# Mutations in a minibinder against a Thermoactinomycetaceae sulfurtransferase

The target was a sulfurtransferase from Thermoactinomycetaceae.

Target sequence: MIENQAKYHISAEEFAQKFQKRELGHAQLIDVREPEEWEVYHLRDSQLIPLASLPTCVSKLDPKKPIYLFCAHGIRSLHAANFLLSQGFKDVINVDGGLAEVSIYLEENGEK

Starting binder: RREEIFAQRRRQLRRQGMSPEEQLRFLIREAAREISVGRRAYRAARRAGGDPEVIAEFARAIRNAFSSLEYLMEVYQEVLAEQ

The two are predicted to dock like this:
């Protein structure tokens, strides 16, 4: 559904730029991968909510704040975005390309 | 093709005495190292003003490592579910 609606998408490059400049402090950064993937590599200040756990974790999310969703390549997170929209969330953004792309655009000092 | 590559790798690890779970943990750790090493190489090549094709090759390696990690996790979950 949201694949063709630009407002629900951000490019990995733009997301990486905002992240490095610490312009996302107002938002919820949600990683929908599995814990084993998280231990390998994850973004600072992100929350891990595996896709399968998302239905039981909806109450942990603040619907008044933007939610950026990401996974390895942007596919699982797109499903998460569609689910949250079905639950009444409005400001939901998929990070296209996922962490595979975001990690390429991040400079060393921008990660911490 | 990824399935075939990892099926061959898992058969080799099985011959070394690893259980299915041990095989997947080992391969997941390899993917983790590929991400770390690949990103270091990518940054070094960029800082040196290297050949754009070499830089692109490192970026592709990072993307492939993330894809391998995702695939290996899916197989790992299937192994755990079969217990």
């Amino acid at each position: 559904m949201i694949e063709n609606q630009a407002k629900y998408h951000i490019s990995a490059e733009e997301f990486a730029q905002k992240f490095q400049k610490r312009e996302l402090g107002h938002a919820q950064l949600i990683d929908v991968r599995e814990p084993e993937e998280w231990e390998v590599y994850h973004l600072r200040d992100s929350q891990l909510i595996p896709l399968a756990s998302l239905p039981t974790c909806v109450s942990k999310l603040d619907p008044k704040k933007p939610i950026y969703l990401f996974c390895a390549h942007g596919i699982r997170s797109l499903h998460a975005a569609n689910f949250l929209l079905s639950q009444g969330f409005k400001d939901v953004i998929n990070v296209d390309g996922g962490l595979a792309e975001v990690s390429i655009y991040l400079e060393e000092n921008g990660e911490k | 093709r990824r399935e075939e590559i990892f099926a061959q790798r898992r058969r080799q690890l099985r011959r070394q005495g690893m259980s299915p779970e041990e095989q997947l943990r080992f391969l997941i750790r390899e993917a983790a190292r590929e991400i770390s090493v690949g990103r270091r190489a990518y940054r070094a090549a960029r800082r040196a003003g290297g050949d754009p094709e070499v830089i692109a090759e490192f970026a592709r390696a990072i993307r492939n490592a993330f894809s391998s990690l995702e695939y290996l996790m899916e197989v790992y979950q299937e192994v755990l579910a079969e217990q």

All structures, gains and losses described here were computed, not measured.

## A32V+E70W

The candidate with A32V in helix 2 and E70W in helix 3 ranked lower than the starting binder, which remained the parent. Binder A32 had rested against target V40, while binder E70 had formed a salt bridge with target R76. The candidate could not be placed reliably on the target. Losing the charge pair or adding bulk at either site may have been responsible.

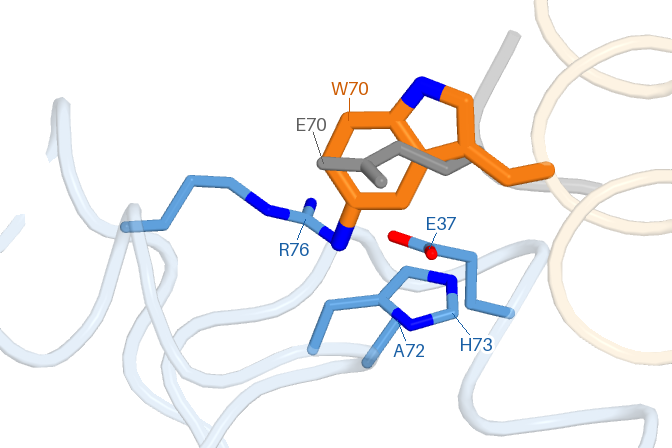
E70W near target E37, A72, H73 and R76, with the old side chain in gray, the new one in orange and target residues in blue. The close-ups each come from a single predicted structure, whose polar contacts are dashed; the text follows the consensus of the predictions, so the two can differ.

## R43T

R43T, in helix 2, was predicted to be deleterious and was dropped. The arginine had hydrogen-bonded to the backbone of target L106, lain against E108 and paired with E111. No dependable model of the new complex emerged, but a short, uncharged threonine probably could not reach these partners.

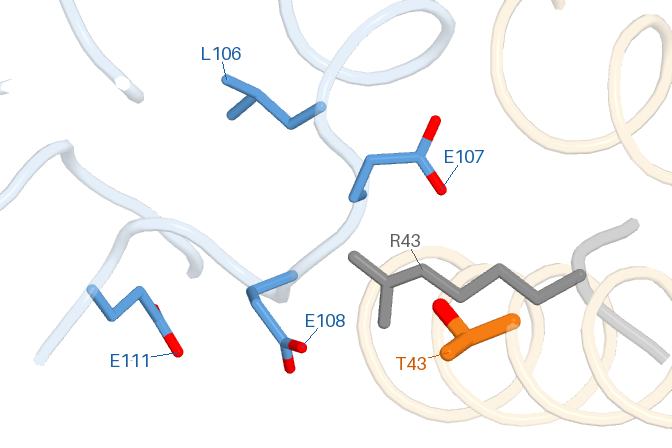
R43T beside target L106, E107, E108 and E111.

## A32G+F66W

Predicted affinity rose sharply with A32G+F66W, and this candidate became the parent. In helix 3, binder W66 kept the phenylalanine's contacts with target Y41, L99, A100 and S103, reached A72 and added a hydrogen bond to S103. An indole offers both a broader ring and an NH donor, which plausibly suited this mostly nonpolar patch containing a serine.

Binder G32 only grazed target V40. Elsewhere, binder R39 traded target Y41 and E111 for backbone hydrogen bonds to E108 and N109, and binder R43 lost its bond to target L106. The paired result could not assign the gain to either mutation.

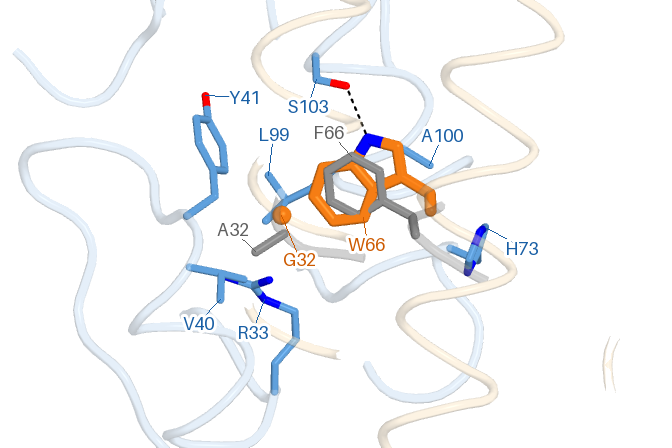
F66W and A32G with target V40, Y41, L99, A100 and S103.

## L69F

The helix 3 mutation L69F ranked far lower than the parent and was discarded. Binder L69 had only brushed target V40, yet enlarging it left no trustworthy binding geometry. Light contact may not have meant that there was room for a rigid ring.

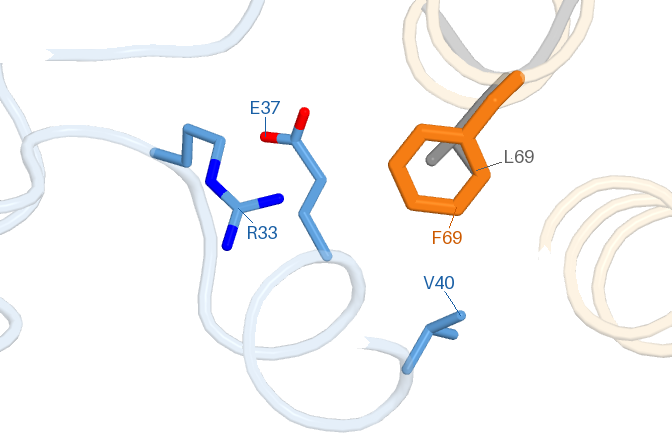
L69F near target R33, E37 and V40.

## I62V

With I62V in helix 3, the binder was predicted to bind far worse, so the parent stood. Both isoleucine and valine touched target I104, and the contacts did not explain such a large penalty for removing one carbon.

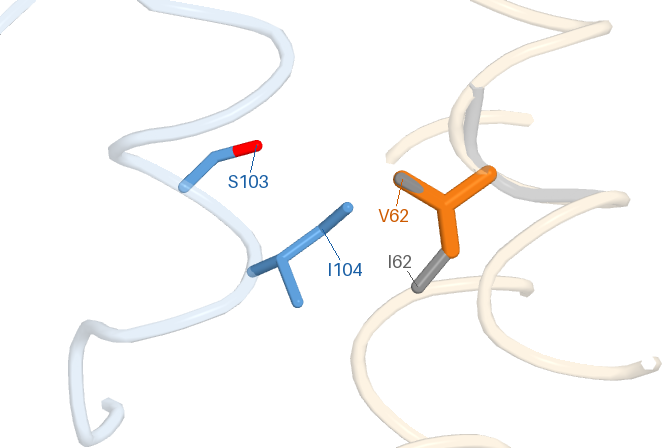
I62V next to target S103 and I104.

## R39L+R63A

R39L+R63A was predicted to be beneficial and was carried forward. In helix 2, binder R39 had hydrogen-bonded to the backbone of target S103, E108 and N109, whereas leucine simply sat against S103 and I104. Binder R43, one turn away, gained backbone bonds to target S103, L106 and E108, suggesting that the two arginines had competed for this stretch.

In helix 3, binder A63 gave up the arginine's salt bridge to target E101 and its contact with I104. Binder R46 also lost its salt bridge to target E107, and binder W66 no longer met target A72.

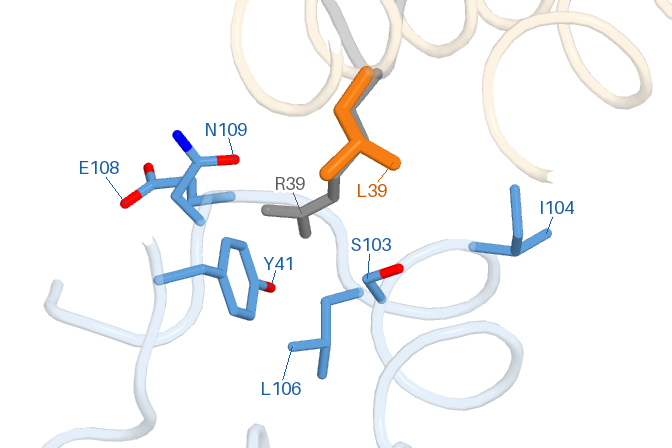
R39L among target Y41, S103, I104, L106, E108 and N109.

## A63R

The reversion A63R ranked higher and gave the new parent. Where alanine had made no lasting contact, arginine again paired with target E101 and lay along I104, probably using both its charged tip and its aliphatic stem. This implied that R39L had driven the previous gain despite a cost from R63A.

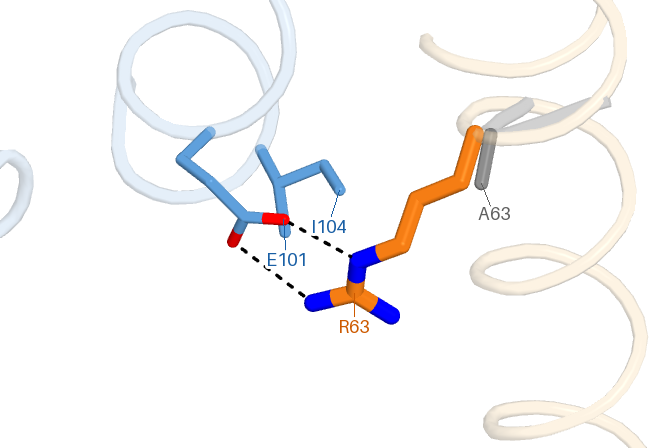
A63R with target E101 and I104.

## W66F

Predicted affinity fell with W66F, and tryptophan was retained. Phenylalanine still contacted target Y41, L99, A100 and S103 but could not donate the hydrogen bond to S103. Binder I35 and L39 picked up target Y41, and binder S67 replaced binder E70 as the partner of target H73. This single reversion supported a contribution from tryptophan to the earlier A32G+F66W gain.

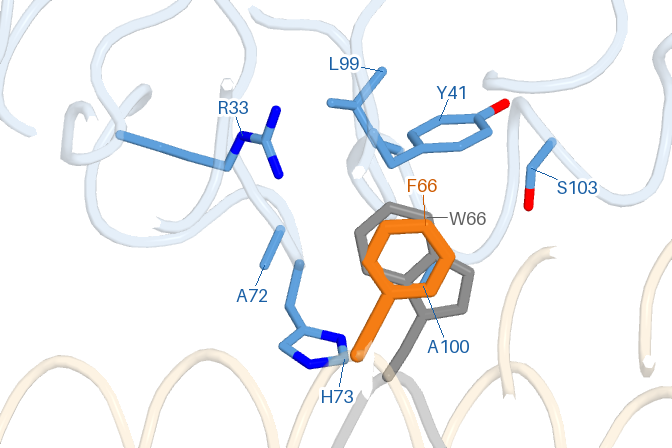
W66F amid target Y41, H73, L99, A100 and S103.

## Y42H+W66F

Combining Y42H in helix 2 with W66F gave a candidate that ranked lower and was set aside. Binder H42 touched target I104 as the tyrosine had, while binder F66 again lacked the hydrogen bond to target S103. The outcome resembled that of W66F alone, leaving no clear separate effect of histidine.

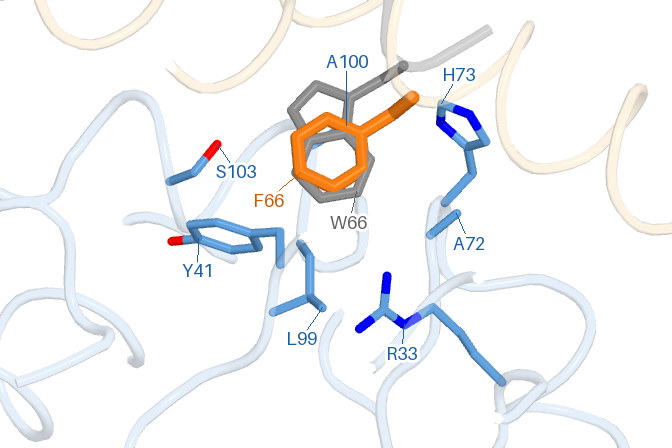
The W66F mutation of this pair, with target Y41, L99, A100 and S103.

## R43I+I62V

R43I+I62V was predicted to be strongly deleterious and was not kept. In the parent, binder R43 hydrogen-bonded to target N109 and the backbone of S103, L106 and E108, which an isoleucine side chain cannot do. Binder I62 had leaned on target I104. The candidate's placement was too uncertain to interpret, and because I62V alone had been very costly, the share due to R43I was unknown.

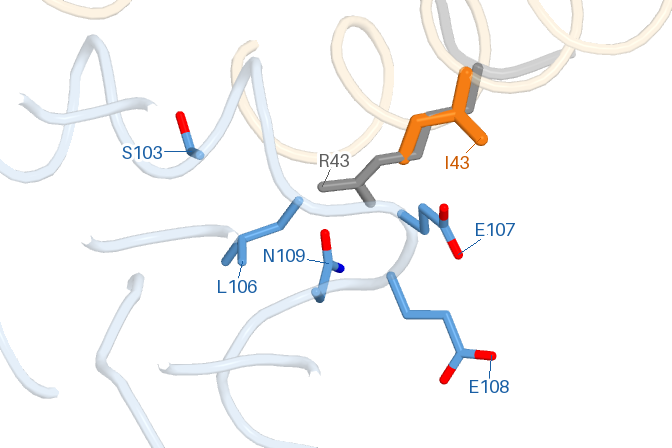
R43I, with the candidate overlaid on the parent's pose, near target S103, L106, E107, E108 and N109.

## R29V+W66L

The R29V+W66L candidate ranked far lower, leaving the parent in place. It docked differently: binder V29, in helix 2, lost the arginine's salt bridge to target E39, and binder L66 met target R76 instead of the patch around Y41. Either the missing charge or the missing ring could have unsettled the original arrangement.

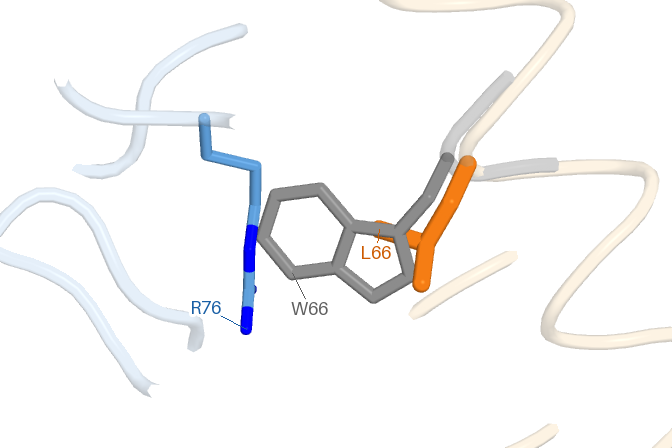
W66L near target R76, with the parent overlaid on the new pose.

## R43D

Predicted affinity fell steeply with R43D, which was rejected. The binder adopted another pose, in which D43 had no persistent target partner. Aspartate cannot donate hydrogen bonds to backbone carbonyls as arginine does, and its negative charge was probably unwelcome beside target E107 and E108.

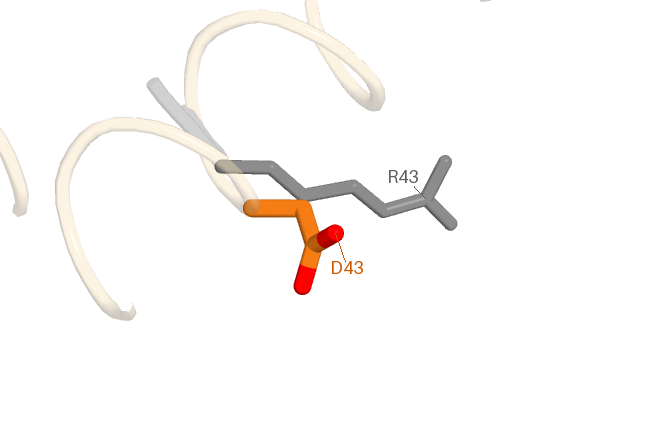
R43D, with the parent overlaid on the new pose and no target residue close enough to draw.

## L39R+W66F

The double reversion L39R+W66F was predicted to bind far worse, and neither mutation was adopted. Binder R39 reclaimed the backbone of target S103 and E108, while binder R43 lost its bonds to target S103 and L106. Binder F66 kept to the nonpolar patch without a hydrogen bond. The penalty exceeded that of W66F alone, consistent with the two arginines getting in each other's way.

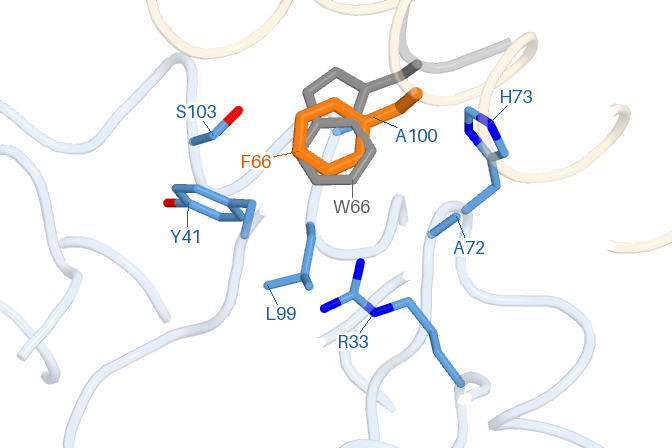
W66F from the double reversion, beside target Y41, L99, A100 and S103.

## W66L

On its own, W66L ranked far lower and was dropped. The binder again shifted, placing its L66 against target R76 rather than Y41, L99 and A100, so the rearrangement did not require R29V. Leucine fared worse than phenylalanine, suggesting that this site favored a broad aromatic face over hydrophobicity alone.

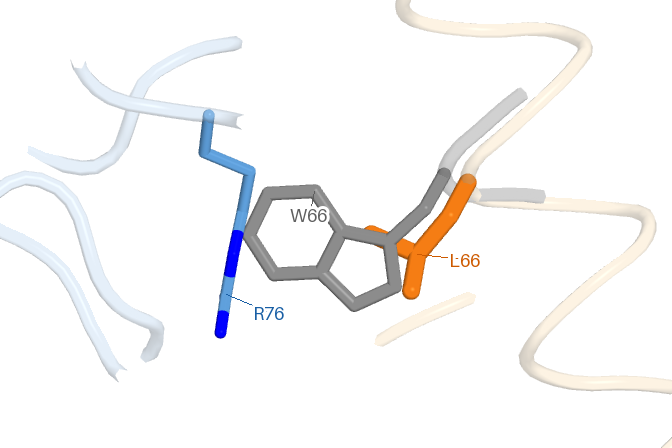
W66L and target R76, with the parent superimposed on the new pose.

## R43M

R43M was predicted to be highly deleterious, so arginine stayed. In an altered pose, binder M43 touched target E36, and the arginine's hydrogen bonds to the target's S103 to N109 stretch were gone. Methionine is long and flexible but has neither charge nor donors. Alongside the threonine and aspartate results, this pointed to the guanidinium group as the important feature.

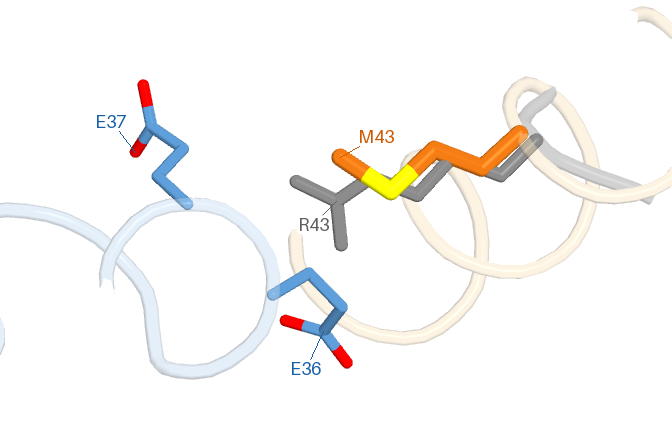
R43M near target E36 and E37, with the parent overlaid on the new pose.

## L39F+Y42R

With L39F+Y42R, predicted affinity fell a long way, and the parent was unchanged. Binder F39 extended from target S103 to Y41, L106, E108 and N109. Binder R42 exchanged the tyrosine's packing against target I104 for backbone bonds to S103, I104 and L106. Meanwhile, binder R43 lost its bonds to target S103 and L106 and its contact with E107. The new interactions may have displaced more valuable ones, though neither mutation was tested alone.

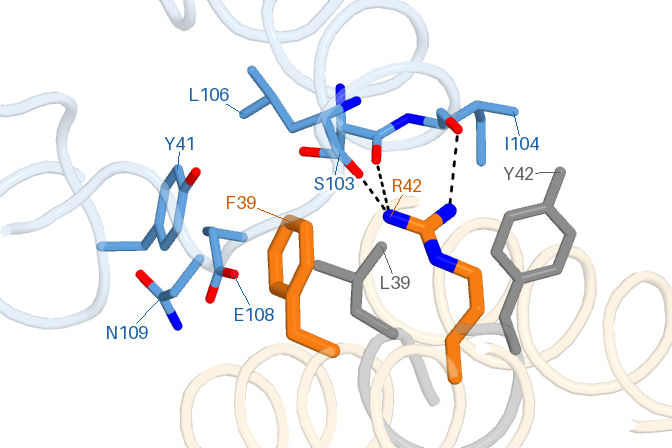
L39F and Y42R with target Y41, S103, I104, L106, E108 and N109.

## L39H

The L39H candidate was predicted to bind much worse and was not retained. Histidine kept the leucine's contact with target S103, added a hydrogen bond to it and touched I104. Binder W66 gained target A72, while binder L69 lost target V40. These contacts did not readily account for the large drop, although partly burying a polar ring may have been costly.

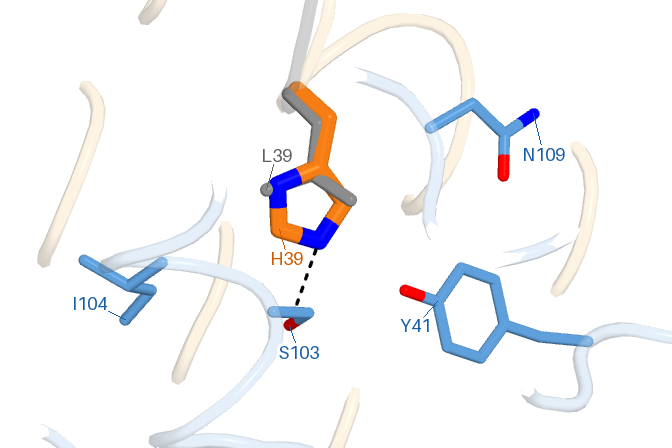
L39H beside target Y41, S103, I104 and N109.

## A32G+R39L+F66W

The best design overall was the parent established by A63R, which differed from the start by A32G+R39L+F66W. It ranked far higher than the starting binder, and its interface was modelled with confidence.

Final binder: RREEIFAQRRRQLRRQGMSPEEQLRFLIREAGREISVGLRAYRAARRAGGDPEVIAEFARAIRNAWSSLEYLMEVYQEVLAEQ

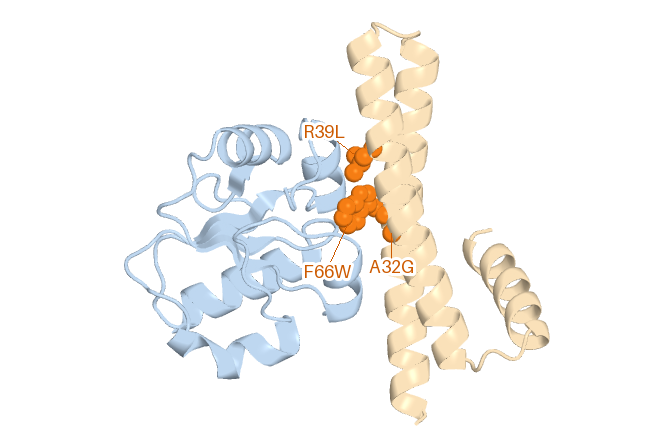
The whole final complex, with the target in pale blue, the binder in pale orange and the changes A32G, R39L and F66W as orange spheres.

## What the predictions favored

On binder helix 3, the predictions favored a large aromatic residue at position 66, ideally tryptophan, covering target Y41, L99 and A100 and hydrogen-bonding to S103. They also preferred isoleucine at binder position 62 against target I104, and arginine at binder position 63 opposite target E101. On helix 2, they favored arginine at position 43 to engage the target backbone at S103, L106 and E108, with a nonpolar leucine at binder position 39 that apparently left it room. Binder M73 and Y76 contacted the region around target E36 but were never varied, and the effect of binder G32 was never isolated.

The binder changes to avoid, according to the predictions, were replacing R43, shrinking W66, I62 or R63, and putting arginine or histidine at position 39 or phenylalanine at 69. Extra contacts near binder R43 gave no predicted benefit when its own backbone bonds were lost in exchange.